The target is a restriction endonuclease from Bacillota, or possibly one domain of it.

Target sequence: MSGDYGIDVIARRKGLTIGIQAKRYSDKVPNKAVQEVIAGIAYYKLDQGLVITNNYFTKQAQNQAKGTNVLLWDRDMLQQKLHEMYGNIENY

Starting minibinder: DFPLLFFLLGGNPEFPGMPDGASKYVLSKNGMSEKDFKKMQKRIRKLVKKKDKKSKKELKKLQDKMIDLMDDYIDLYKKVQKKLKQ

Computed backbone of the complex, before any changes:
Amino acid sequence: MSGDYGIDVIARRKGLTIGIQAKRYSDKVPNKAVQEVIAGIAYYKLDQGLVITNNYFTKQAQNQAKGTNVLLWDRDMLQQKLHEMYGNIENY
Amino acid sequence: DFPLLFFLLGGNPEFPGMPDGASKYVLSKNGMSEKDFKKMQKRIRKLVKKKDKKSKKELKKLQDKMIDLMDDYIDLYKKVQKKLKQ
Repeated sequence: MSGDYGIDVIARRKGLTIGIQAKRYSDKVPNKAVQEVIAGIAYYKLDQGLVITNNYFTKQAQNQAKGTNVLLWDRDMLQQKLHEMYGNIENY
Repeated sequence: DFPLLFFLLGGNPEFPGMPDGASKYVLSKNGMSEKDFKKMQKRIRKLVKKKDKKSKKELKKLQDKMIDLMDDYIDLYKKVQKKLKQ
């Protein structure tokens, strides 16, 4: 929940900090998740936000993430990343 | 160790305060041994090279299981972090 200002995990890569929120709901993830991460990366002074789900995002969430430093990784993107880890070629 | 998180971030997401064996614990809660997990990874490696509809359907199911394990690991991390605040 947003008790941690919407950030579940902080990761560091190549000098950049990434605030990650993981959503496991059975329904599409709404724009509120993007709003929470935007606030969280500002609070923690992080370089980038990332929302991860095993589902999909609403169109409103996708639109709100445009023009921000928050990336959205839905089920298809996660499967693509898994495929890259265990294989040599992307399927899409 | 959950390869999805490490691979996605190109290295090491930070899980301060996670106990040793947290991955084994998460697997156990999901009815899996480390051997079962290694078998699943091996199966995924075989399936990613196949193009038939049946193999692609099985691949998606195993990838869903991997993502569920990732979610459970993150949930454990959240509980660990909340406990440390007490």

All structures and binding effects here are computed from modelled interfaces, not measured.

What is the predicted binding outcome of I74->A, in the binder's fourth helix?

Result: A reduction. I74 rests against the target's strand residues V9 and A22, and with alanine the binder can no longer be placed reliably. A methyl group is probably too short to fill this hydrophobic spot. The starting design remains the baseline.

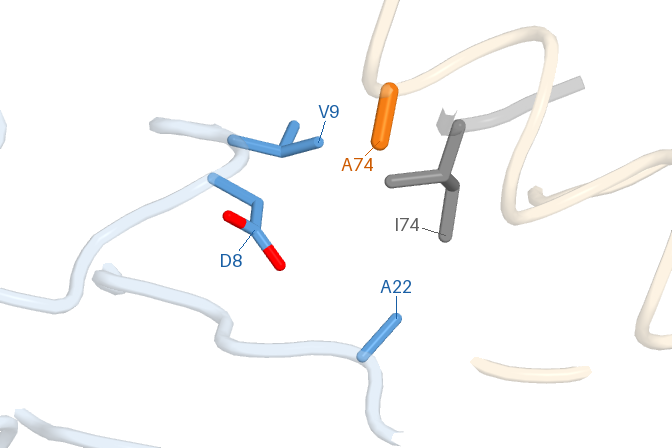
I74->A near target D8, V9 and A22, with the old side chain gray, the new one orange and target residues blue. Only one of the repeated predictions is pictured each time, with dashes for its possible hydrogen bonds; the text follows the consensus of the predictions, so the two can differ.

Should I67->R, in the same helix, be considered a predicted downgrade from the baseline?

Result: Yes, a large one. I67 lies against target N54 and L78, whereas the arginine variant has no trustworthy docked position. A long, charged side chain likely suits the leucine surface poorly. We keep isoleucine.

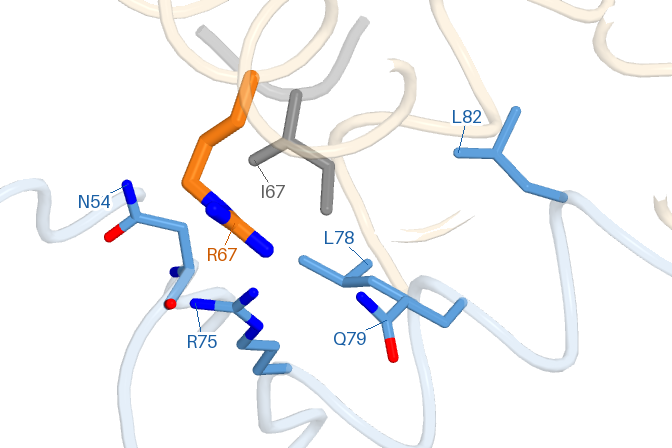
I67->R laid onto the earlier design's pose, near target N54, R75, L78, Q79 and L82.

Is modelled binding better after Q63->F, also in the fourth helix?

Result: Yes, far better. Glutamine contacts target Q79 and L82 and hydrogen-bonds to the backbone of Q79. Phenylalanine gives up that bond but keeps both neighbors and reaches H83. Elsewhere, binder K60 gains a backbone hydrogen bond with Q79, while binder F7 and L8 leave target K81 and binder M66 leaves L82. Covering this target helix with a broad ring seems to outweigh the losses. This variant becomes the baseline.

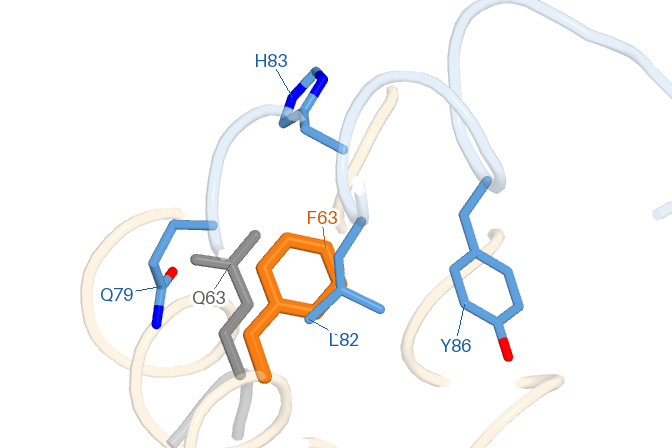
Q63->F near target Q79, L82, H83 and Y86.

Would we regret ordering K85->H, near the binder's C-terminus, going by predicted binding?

Result: Not really; it is about unchanged. Lysine forms a salt bridge with target D4, while histidine finds no lasting partner, and binder K60 now sits near the like-charged target R75. The bridge to this target loop apparently adds little. The baseline stands.

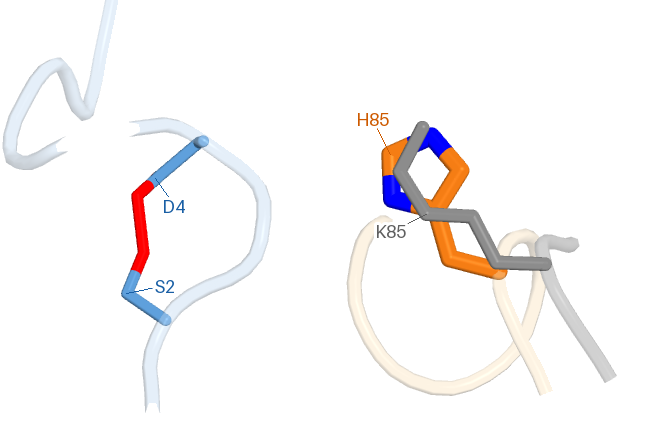
K85->H near target S2 and D4.

Does V48->T, in the binder's third helix, gain or lose predicted affinity?

Result: Neither, to any real degree. Valine touches target H83, Y86 and G87; threonine, similar in shape but more polar, retains only Y86. That may be the contact that counts here. Valine stays.

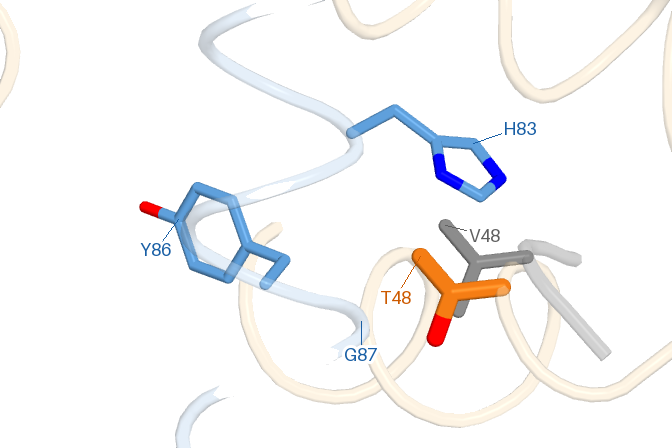
V48->T near target H83, Y86 and G87.

What does F7->L, in the binder's first helix, do to computed binding?

Result: No meaningful shift. In the current baseline F7 has no persistent contact with the target, and neither does leucine, so there is presumably little to lose. We leave F7 in place.

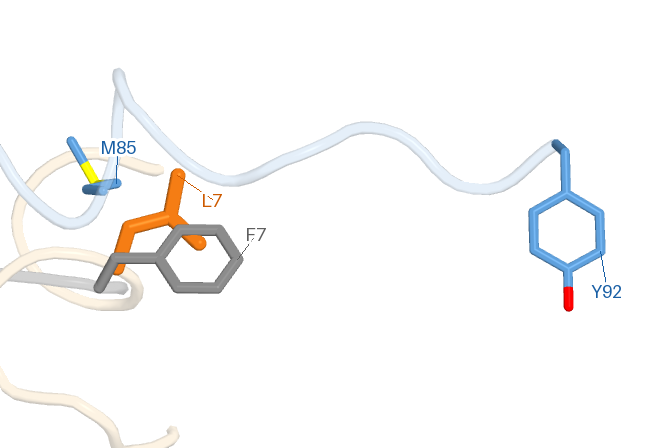
F7->L with target M85 and Y92.

Is M70->Q, in the fourth helix, expected to be a downgrade?

Result: No, essentially a lateral move. Methionine leans on target I52, which the more polar glutamine only grazes. This hydrophobic contact seems dispensable on its own. The mutation is not carried forward.

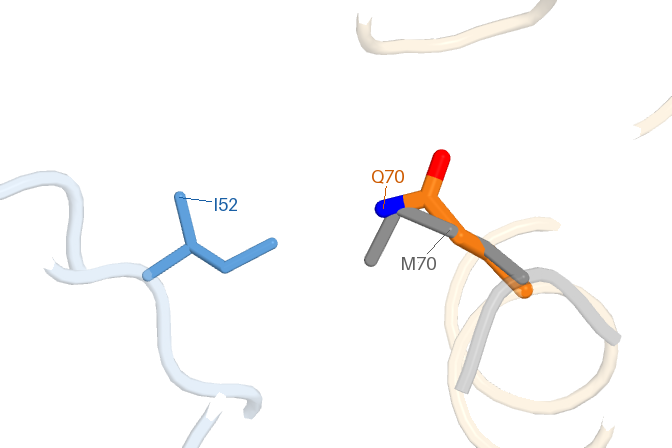
M70->Q near target I52.

Does the binder's D75->E, further along that helix, make predicted binding better?

Result: Not better; about the same. Aspartate forms a salt bridge with R24 in a target loop, while the longer glutamate hardly meets it. Binder D71 and D72 also pair with R24 in the baseline, which may cushion the loss. D75 stays.

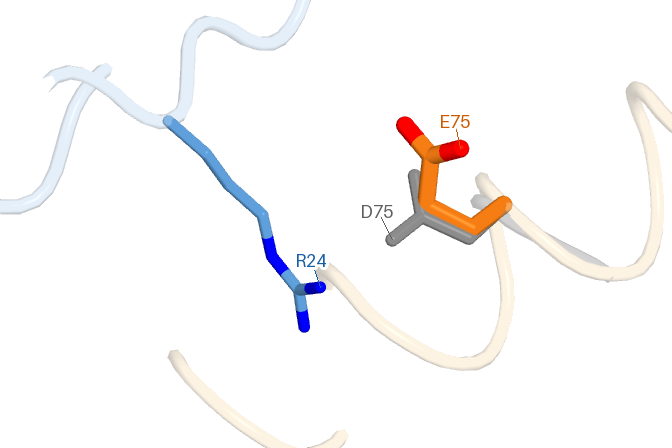
D75->E near target R24.

Is D64->E, also in the fourth helix, a mutation we would expect to regret?

Result: Not really; modelled binding holds steady. Both acids form a salt bridge with target R75 and a hydrogen bond with Q79, though glutamate drops the hydrogen bond to N54. Keeping the charge pair may be enough. The baseline is unchanged.

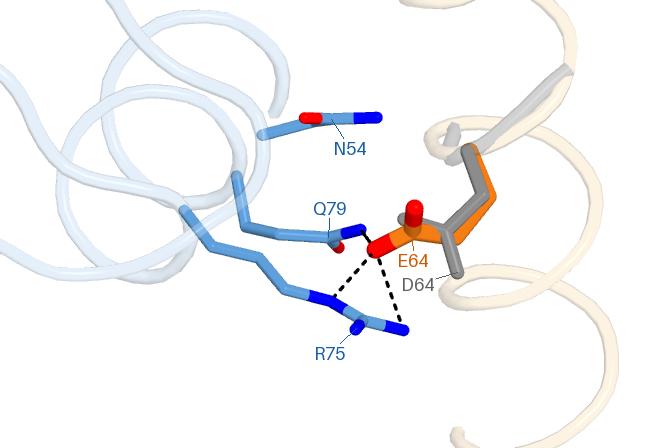
D64->E near target N54, R75 and Q79.

Does D72->Y, in the same helix, gain or lose computed affinity?

Result: It loses a great deal. The aspartate's salt bridge with target R24 disappears, tyrosine finds no stable partner, and the binder shifts. Binder I67 and D68 pick up target R75, but binder E14 loses its backbone pairing with I10, V48 leaves H83, and I74 leaves V9. D72 may help hold the whole arrangement in register, although the lost charge and the added bulk cannot be separated. We keep aspartate.

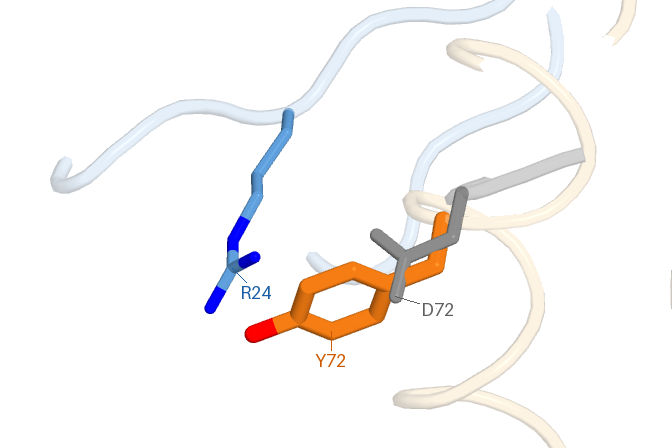
D72->Y with target R24.

What is the expected binding outcome of D71->E, one position earlier?

Result: No appreciable shift. Either acid lies along target R24 and forms a salt bridge with it. Glutamate also reaches N54, apparently to little effect, so it is not adopted.

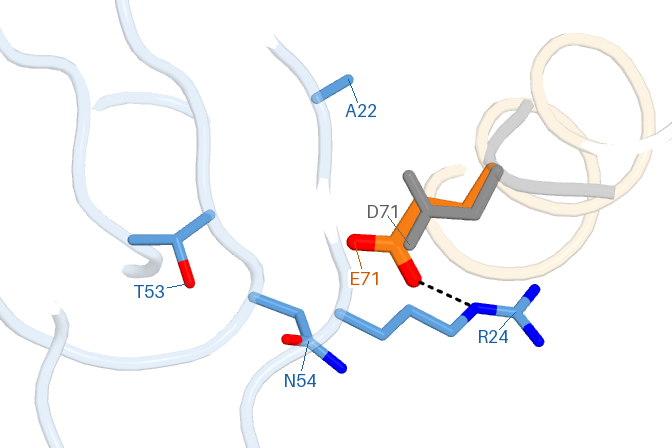
D71->E near target A22, R24, T53 and N54.

Should D71->F, at that same position, count as a predicted downgrade?

Result: No, an upgrade. Phenylalanine gives up the salt bridge but still lies against target R24, and it extends to A22, I52, T53 and N54. Since a longer acid makes no difference, the gain probably comes from a flat, nonpolar ring covering these strands and loops. D71->F joins Q63->F in the new baseline.

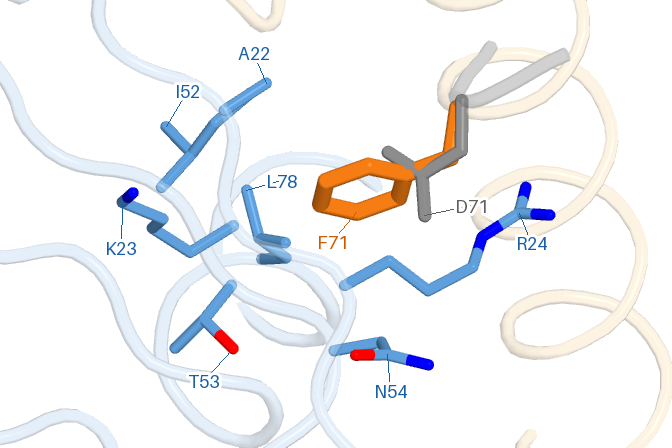
D71->F near target A22, K23, R24, I52, T53, N54 and L78.

Is computed binding better after N12->E, in the loop following the binder's first helix?

Result: No, it is much the same. Both residues hydrogen-bond to target R12 backbone to backbone, an interaction that needs no particular side chain. N12 stays.

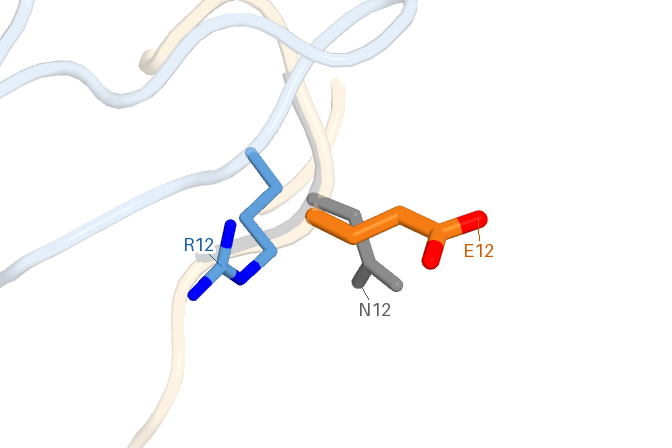
N12->E near target R12.

On predicted binding, would we regret ordering I74->Y, back in the fourth helix?

Result: Probably; it gets worse. Tyrosine touches target V9 and A22 just as isoleucine does. Binder L8, L9 and F63 gain contacts with target M85, I52 and Y86 respectively, while binder K85 loses its bridge to D4. These changes do not clearly explain the drop, since losing that bridge costs little in K85->H. With alanine also worse, the site may prefer a medium-sized aliphatic side chain. Isoleucine stays.

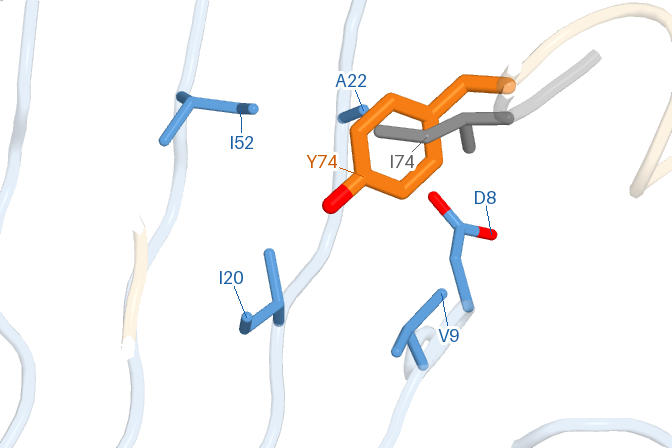
I74->Y near target D8, V9, I20, A22 and I52.

Does R45->K, in the binder's third helix, gain or lose modelled affinity?

Result: Neither; it is roughly conserved. Arginine only brushes target Y86 and I89, and lysine settles against Y86. The charge is the same, and the closer contact seems too minor to matter. The baseline stands.

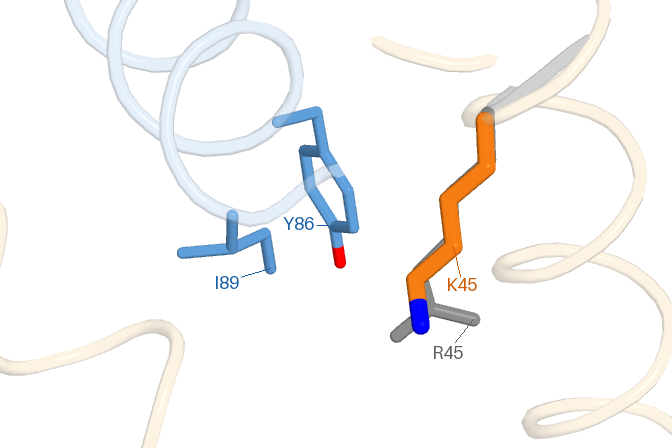
R45->K near target Y86 and I89.

What is the predicted outcome of G10->W, in the loop after the binder's first helix?

Result: No meaningful shift. Glycine skims target R13, I18 and W73, whereas tryptophan nestles against I20, L50, I52 and W73. Binder L5 gains target M85 and Y86, and binder L8 gains M85, but binder I74 loses V9. That loss might offset the added hydrophobic contact, though the contacts alone cannot settle it. Glycine is kept.

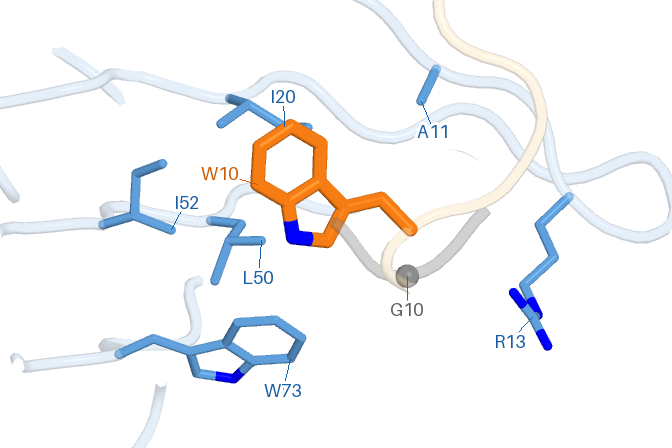
G10->W near target A11, R13, I20, L50, I52 and W73.

The best design overall carries Q63->F and D71->F. It is predicted to bind far better than the starting design, and its interface is modelled with confidence.

Final sequence: DFPLLFFLLGGNPEFPGMPDGASKYVLSKNGMSEKDFKKMQKRIRKLVKKKDKKSKKELKKLFDKMIDLMFDYIDLYKKVQKKLKQ

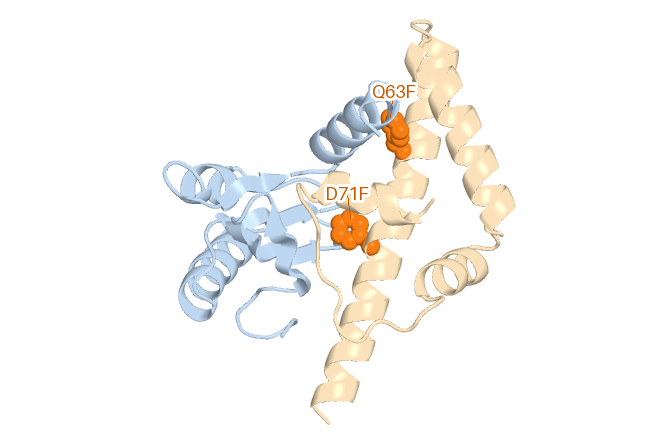
The final complex, with the target pale blue, the binder pale orange and the side chains that differ from the start as orange spheres.

So what does this target want from a binder? The predictions favor a largely hydrophobic face on the binder's fourth helix. Phenylalanine suits position 63, over target Q79, L82 and H83, and position 71, over A22, R24 and I52 through N54, even at the price of a hydrogen bond or salt bridge. Isoleucine is favored at 67, against target L78 and L82, and at 74, against V9 and A22. Position 72 does better with aspartate, paired with target R24.

Around this core, binder N12 and E14 pair with the backbone of a target strand, the binder's third helix meets Y86, and either acid at 64 pairs with R75. The substitutions tried at binder positions 7, 10, 12, 45, 48, 64, 70, 75 and 85 make little predicted difference. The predictions argue against arginine at 67, tyrosine at 72, and either alanine or tyrosine at 74. They also caution against simply adding bulk, since a large ring helps at some positions, does nothing at 10, and hurts at others.